The starting design is a 73-residue minibinder against a Haladaptatus protein annotated as a Tat (twin-arginine translocation) pathway signal sequence.

Target sequence: MLSRRDVLTTISACAAGGALAGCSALAAVGGYVEKKQITGTRRQNGGLRDETVVSVELSELADDPVVSVAERWVQRFPDPKRLRISETFDDRLRDEYESLGYVVGVCSPDWSSGSDSVGCYTAPTGRDDFNRAQVGDRVRASYSNSKIRIRSNEGTWDASSRKKRT

Starting design: NPPIKDEKIKKKVLEKALKFIKAIVKELESEGKEVELEPLDKMLEEDEPGYYKGYFKLYIGEDVYYYIQRVKV

Folding the sequences together gives this model.
């Protein structure tokens, strides 16, 4: 059970310290981005309420990812399939929400278990990592401390990008 | 955004988009959600050569979401 219920935590020494062998030994894997979401928590009706600002997710229902946007934000996402959040728009979102979450889902054969061909994690990430890849992209990613890092964007083909179709 | 010029392409794109959004509604309802589909923006416009984009408004419980469908031809 891989859950997006993992709570945002401070960046661990691996991310901050840049310990080469330690971070490499925790091992980025090759995978693909299955989903991207932005979630926010608002004070409403005397309590805290979670909202999905935007969600982009691979689905068997369509060739393209399923995209949904909360009504209040629909005009702010001219191309939600290319989700890149500027610092200015992040500030605007934080004006509306008391907390904000950037969430990615990544699937990899290296995370599979049992009879599944791939395993998936859905977890918080940072804005820069969120912006580094879109749904459907191939990436190298790591999962540790209940967070995902997107280490590199490998495109829609293999990691070698010299003369291959991209 | 320019309107879709070919009526046969426009019809095919619209049919594909409607099938998609109806399937989404069924999936949401199977999860126990109360959904009302309001296909206000079924008009699909060319987003870039060969790609068309439409907006579908869904009431999901107390929330309102726009589902955006991009269709290739």
């Amino acid at each position: 059970m891989l859950s997006r219920r993992d709570v945002l935590t401070t960046i661990s020494a691996c991310a901050a310290g840049g310990a080469l062998a330690g971070c490499s030994a925790l091992a980025a894997v090759g995978g693909y981005v299955e989903k991207k979401q932005i979630t926010g928590t608002r004070r409403q009706n005397g309590g805290l309420r979670d909202e999905t600002v935007v969600s982009v997710e691979l689905s068997e229902l369509a060739d393209d990812p399923v995209v949904s946007v909360a009504e209040r934000w629909v005009q702010r996402f001219p191309d939600p399939k290319r989700l890149r959040i500027s610092e200015t728009f992040d500030d605007r979102l934080r004006d509306e929400y008391e907390s904000l979450g950037y969430v990615v889902g990544v699937c990899s054969p290296d995370w599979s278990s049992g009879s599944d061909s791939v395993g998936c994690y859905t977890a918080p990430t940072g804005r820069d990592d969120f912006n580094r890849a879109q749904v459907g992209d191939r990436v190298r990613a790591s999962y540790s401390n209940s967070k995902i890092r997107i280490r590199s964007n490998e495109g829609t083909w293999d990691a070698s990008s010299r003369k291959k179709r991209t | 955004n320019p309107p879709i010029k070919d009526e046969k392409i426009k019809k095919k794109v619209l049919e594909k988009a409607l099938k998609f959004i109806k399937a989404i509604v069924k999936e949401l309802e199977s999860e126990g959600k109360e959904v009302e589909l309001e296909p206000l923006d079924k008009m699909l416009e060319e987003d870039e050569p060969g790609y068309y984009k439409g907006y579908f408004k869904l009431y999901i419980g107390e929330d309102v979401y726009y589902y955006i469908q991009r269709v290739k031809v």

All structures and outcomes here come from computation, not from experiment.

The binder lays its fourth strand alongside a target strand, with backbone hydrogen bonds from its Val64, Tyr66 and Ile68 to the target's Glu71, Val69 and Val67, respectively. Between them, binder Tyr65 and Tyr67 rest against the target, while the binder's first helix covers target Leu61, Ala62 and Val66. Salt bridges join binder Lys57 to target Glu71 and binder Asp63 to target Arg49.

## Candidate 1: K53G

The K53G variant is predicted to keep about the same affinity. Lys53, on the binder's third strand, only grazes target Pro78, and glycine makes no lasting contact, so the lysine apparently contributes little. The starting design stays in place.

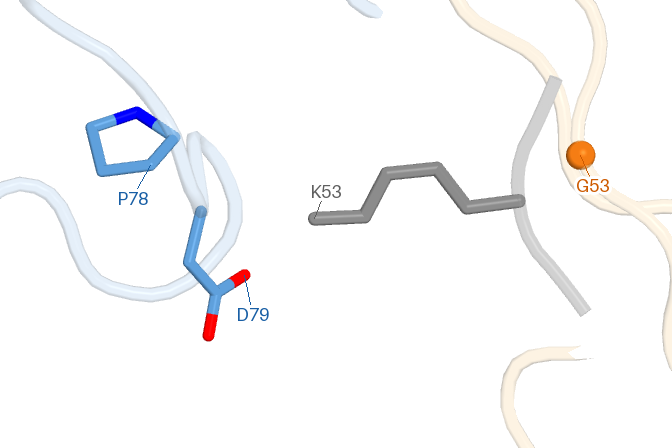
K53G near target Pro78 and Asp79, with the old side chain in gray, the new residue in orange and the target's residues in blue. These views use one predicted model apiece and draw its polar contacts as dashes; the text follows the consensus of the predictions, so the two can differ.

## Candidate 2: Y67S

The Y67S variant is expected to bind the target far worse. Binder Tyr67 lies against target Val66 and Ser68, whereas the serine version cannot be placed reliably on the target. Serine is probably too small and polar to replace the ring's packing surface. Tyrosine stays.

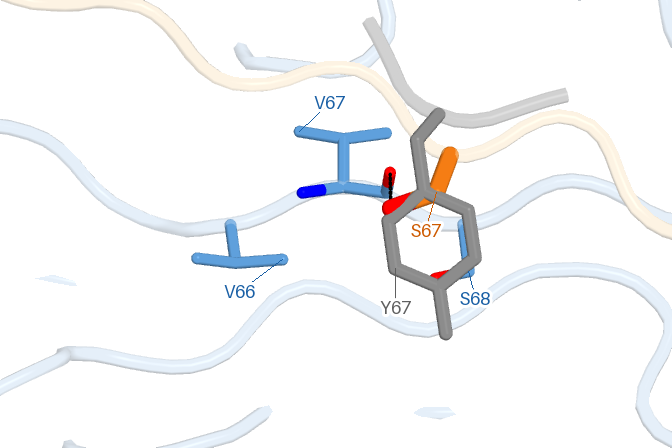
Y67S beside target Val66, Val67 and Ser68.

## Candidate 3: K53F

The K53F variant's computed affinity is higher than that of the best design so far. Where lysine brushes target Pro78, phenylalanine lightly touches target Pro80 and Lys81. Such faint contacts explain little, though an uncharged ring plausibly suits a proline and a lysine better than another positive charge does. K53F is carried forward.

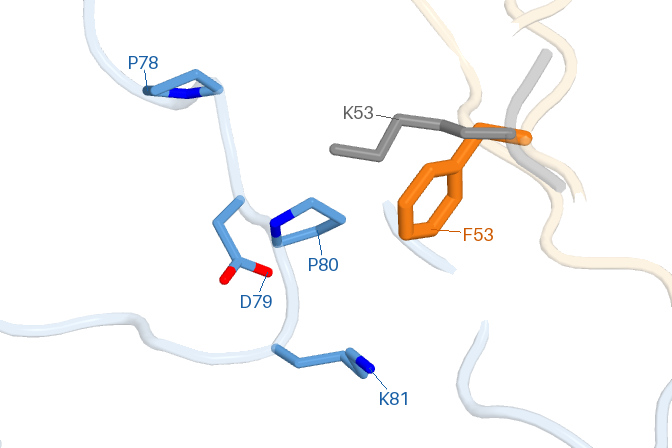
K53F beside the target loop from Pro78 to Lys81.

## Candidate 4: R70I

With R70I, predicted binding weakens sharply. Arg70, on the binder's fourth strand, rests against target Asp64 and forms a salt bridge with it, despite sitting near the positive target Lys81. Isoleucine leaves no dependable bound arrangement, suggesting that the contact with Asp64 outweighs any repulsion. The change is dropped.

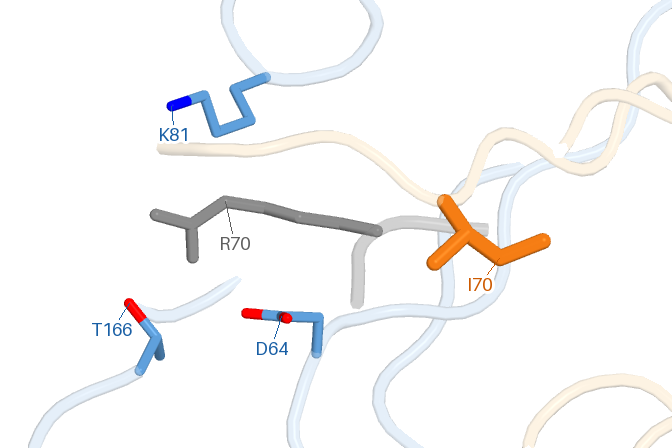
R70I overlaid on the earlier design's pose, near target Asp64 and Lys81.

## Candidate 5: Y65F/Y66V

The Y65F/Y66V variant roughly keeps its modelled affinity. On the binder's fourth strand, Phe65 covers target Thr52, Val69 and Ala70 just as tyrosine does. Binder Val66 preserves the backbone bond to target Val69 and the packing against target Glu71 and Val74. A salt bridge also appears between binder Asp47 and target Lys81, without a net benefit, and the pair is not adopted.

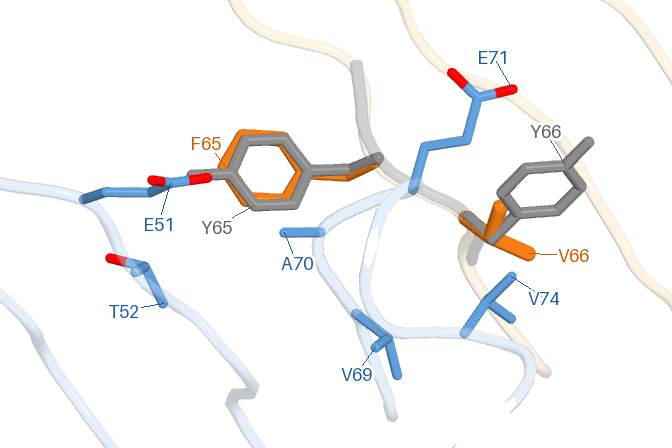
Y65F/Y66V among target Thr52, Val69, Ala70, Glu71 and Val74.

## Candidate 6: Y66V

Taken alone, Y66V is predicted to make the design bind better. Valine keeps tyrosine's contacts with target Val69, Glu71 and Val74, while binder Phe20 loses touch with target Val66 and binder Ile24 with target Leu61. The contacts do not explain the gain, but valine's branched shape favors strands and may steady the pairing. Comparison with the previous candidate suggests that Y65F cancels this benefit. Y66V is carried forward.

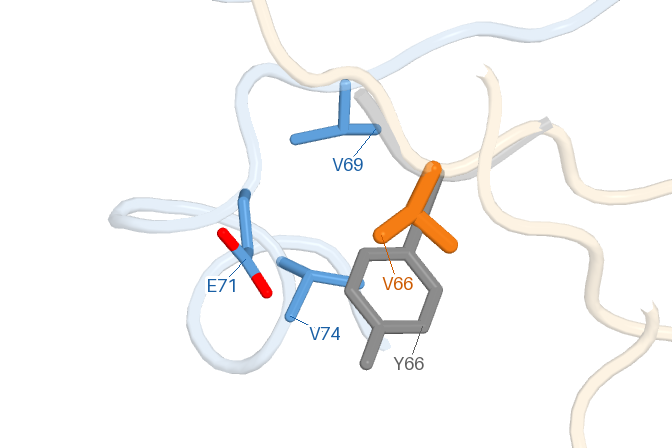
Y66V against target Val69, Glu71 and Val74.

## Candidate 7: D63L

Compared with the best design so far, the D63L variant has much lower predicted affinity. Asp63, on the binder's fourth strand, forms a salt bridge with target Arg49, while uncharged leucine finds no stable partner. Binder Glu62 takes over that bridge and the helix regains its lost contacts, but binder Glu46 and Phe53 let go of target Lys81 and Pro80. A neighboring acid seems a poor substitute, and Asp63 stays.

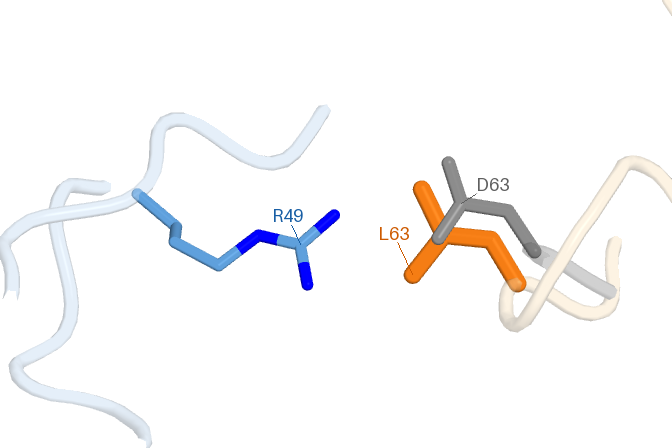
D63L next to target Arg49.

## Candidate 8: Y55Q/Y65E

With Y55Q/Y65E, modelled binding weakens greatly. Tyr55, on the binder's third strand, only skims target Val74, whereas binder Tyr65 sits on target Thr52, Val69 and Ala70. The variant has no reliable placement. Putting a charge on that largely nonpolar patch is a likely cause, although the two changes are not tested apart. Both are discarded.

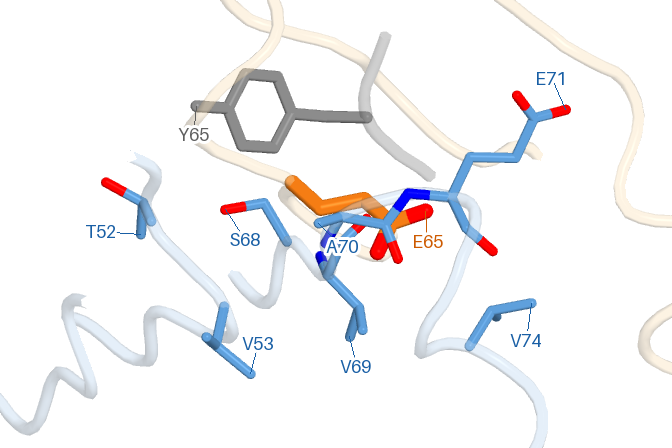
Y65E overlaid on the earlier design's pose, near target Thr52, Val69 and Ala70.

## Candidate 9: F53M/E62Y

The F53M/E62Y variant is predicted to lose affinity. Binder Phe53 now leans on target Pro80, a contact that methionine fails to hold. In a binder loop, Glu62 grazes target Arg49, while its replacement tyrosine lies against target Glu51 and Ala70 and hydrogen-bonds to the backbone of target Thr52. The binder also sits differently, so these new contacts are not simple additions to the old interface. Neither change can be blamed alone, and neither is kept.

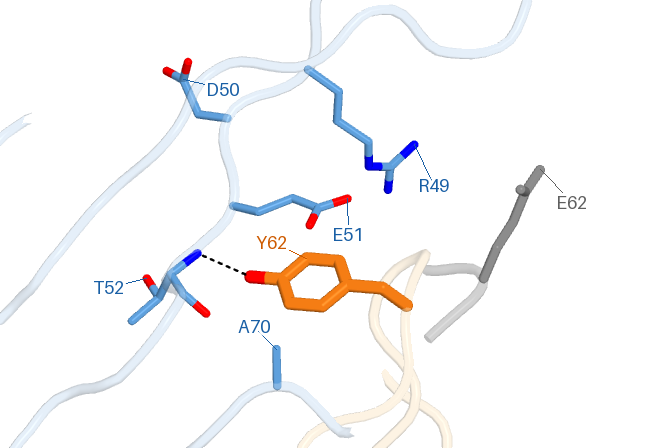
E62Y near target Arg49, Glu51, Thr52 and Ala70, with the old binder overlaid on the new pose.

## Candidate 10: R70I

Tried with Y66V in place, the R70I variant is again expected to bind far worse. Binder Arg70 here touches both Asp64 and Lys81 of the target and keeps its salt bridge to Asp64. Isoleucine once more yields no trustworthy complex, which supports a need for arginine's reach and charge. Arg70 stays.

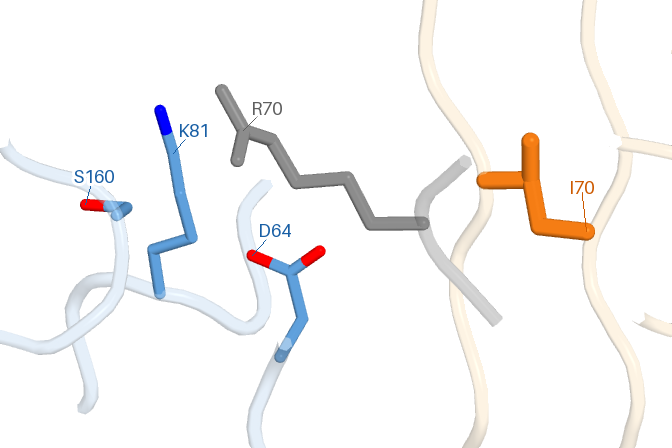
R70I overlaid on the earlier design's pose, with target Asp64, Lys81 and Ser160.

## Candidate 11: E62Q

The E62Q variant's computed affinity is lower than that of the best design so far. Binder Glu62 makes only glancing contact with target Arg49, and glutamine brushes target Gln44, Asn45 and Arg49. The bridge from binder Glu46 to target Lys81 also disappears. Since glutamine is close to glutamate in size, the loss may reflect charge attraction to Arg49, which needs no tight contact. Glu62 is retained.

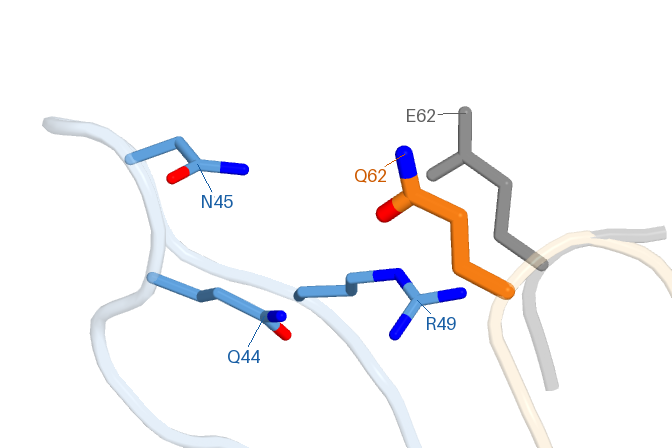
E62Q near target Gln44, Asn45 and Arg49.

## Candidate 12: V66R

With V66R, predicted binding weakens severely. Arginine keeps the backbone bond to target Val69 and the contact with target Val74, and trades valine's packing against target Glu71 for a salt bridge. However, binder Phe53 leaves target Pro80, and binder Asp63 comes near the likewise negative target Glu51. The long side chain may disturb the fit more than its bridge repays, so valine stays.

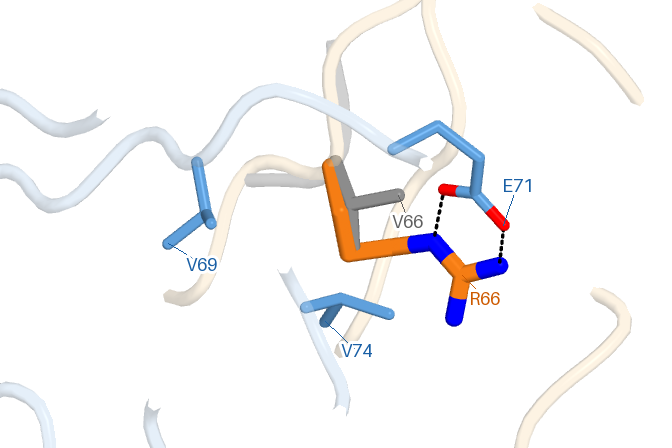
V66R against target Val69, Glu71 and Val74.

## Candidate 13: E27N/I68S

The E27N/I68S variant suffers a large loss of modelled affinity. Position 27, in the binder's first helix, hardly reaches target Leu61 with either side chain. Binder Ser68 keeps the backbone bond to target Val67 but lacks isoleucine's packing against target Val67 and Pro80. The binder shifts, and its Val66 stops packing against target Glu71. The missing hydrophobic bulk is the likelier cause, though it is not isolated. Both changes are dropped.

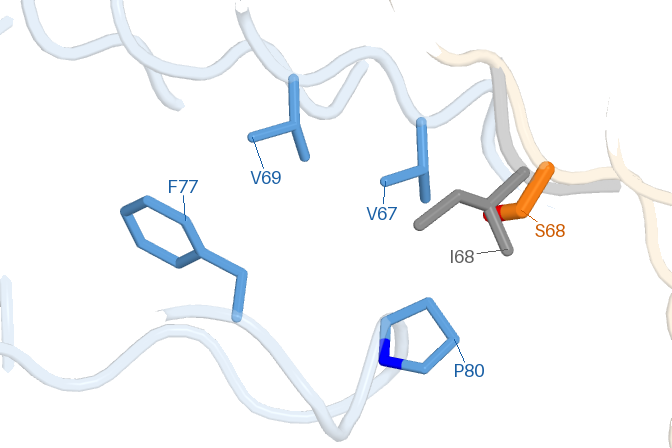
I68S facing target Val67, Val69, Phe77 and Pro80.

## Candidate 14: F20I/E46D

The F20I/E46D variant is predicted to bind the target far better. In the binder's first helix, Phe20 touches target Leu61 and Ala62, while isoleucine touches only Ala62. In a binder loop, Asp46 keeps glutamate's salt bridge to target Lys81 and also nestles against that residue, despite nearing the negative target Asp79. Binder Gln69 gains a hydrogen bond to the backbone of target Asp64. The smaller side chains may let the partners settle closer, but the credit cannot be divided. Both changes are carried forward.

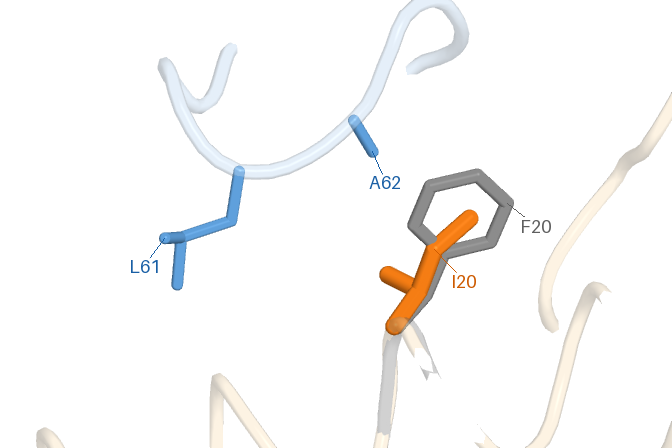
F20I beside target Leu61 and Ala62.

## Candidate 15: E48L/V64I

The E48L/V64I variant's expected affinity is about the same as that of the best design so far. In a binder loop, Glu48 skims target Arg162, whereas leucine rests on target Ser160. On the binder's fourth strand, Ile64 repeats valine's backbone bond and packing with target Glu71. The extra nonpolar surface seems to add little, and the pair is not adopted.

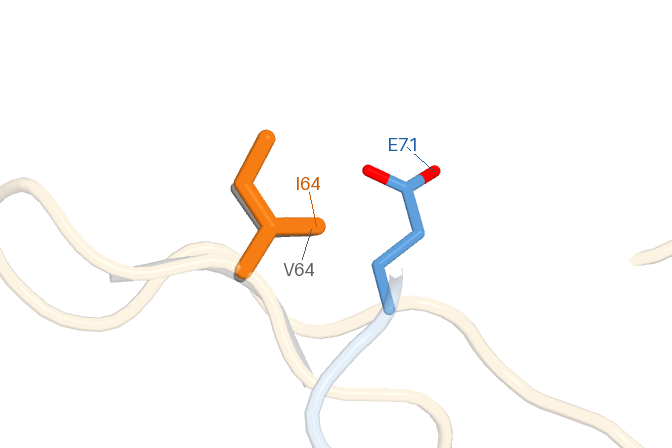
V64I next to target Glu71.

## Candidate 16: I68L

With I68L, computed binding weakens. Leucine keeps isoleucine's backbone bond to target Val67 and its packing against target Val67 and Pro80, but binder Gln69 loses its hydrogen bond to target Asp64. The two side chains differ only in branching, so shape or strand preference probably matters here. Ile68 stays.

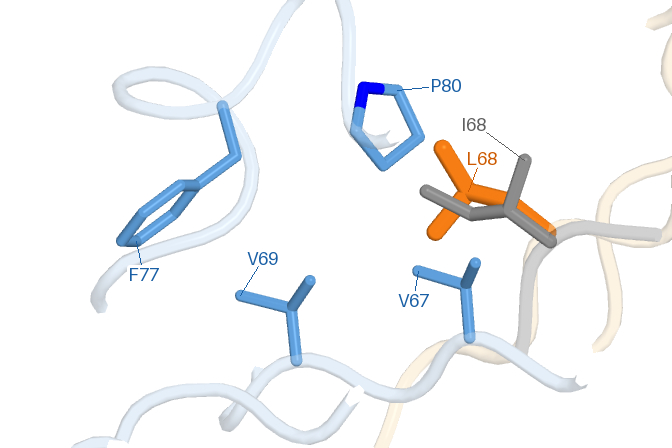
I68L facing target Val67, Val69, Phe77 and Pro80.

## What the target wants

The best design overall carries F20I/E46D/K53F/Y66V. It is predicted to bind far better than the start, with a confidently modelled interface.

Final design: NPPIKDEKIKKKVLEKALKIIKAIVKELESEGKEVELEPLDKMLEDDEPGYYFGYFKLYIGEDVYVYIQRVKV

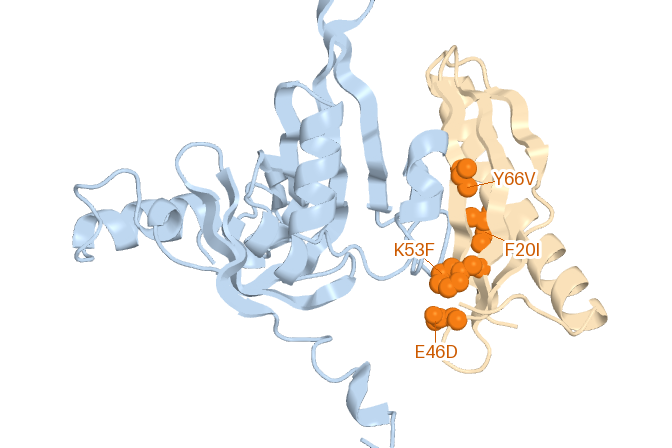
The final complex, with the target in pale blue, the binder in pale orange and the side chains that differ from the start as orange spheres.

The predictions favor a binder strand that pairs with the target's Val67 to Glu71 through side chains branched close to the backbone: valine or isoleucine at binder position 64, valine at 66 and isoleucine at 68. Between them, tyrosines at 65 and 67 supply broad packing surfaces. Beside this strand, they favor phenylalanine at 53 against target Pro80, and a nonpolar helix face over target Leu61, Ala62 and Val66.

Complementary charges surround this core, with binder Glu62 and Asp63 near target Arg49, binder Arg70 at target Asp64, and binder Asp46 at target Lys81. Asp46 is favored together with Ile20 in the binder's helix, as the two are tested only jointly.

The predictions argue against removing the charges at binder positions 62, 63 or 70, and against arginine at 66, serine at 67 or leucine at 68. Less directly, paired changes also warn against glutamate at 65 and serine at 68.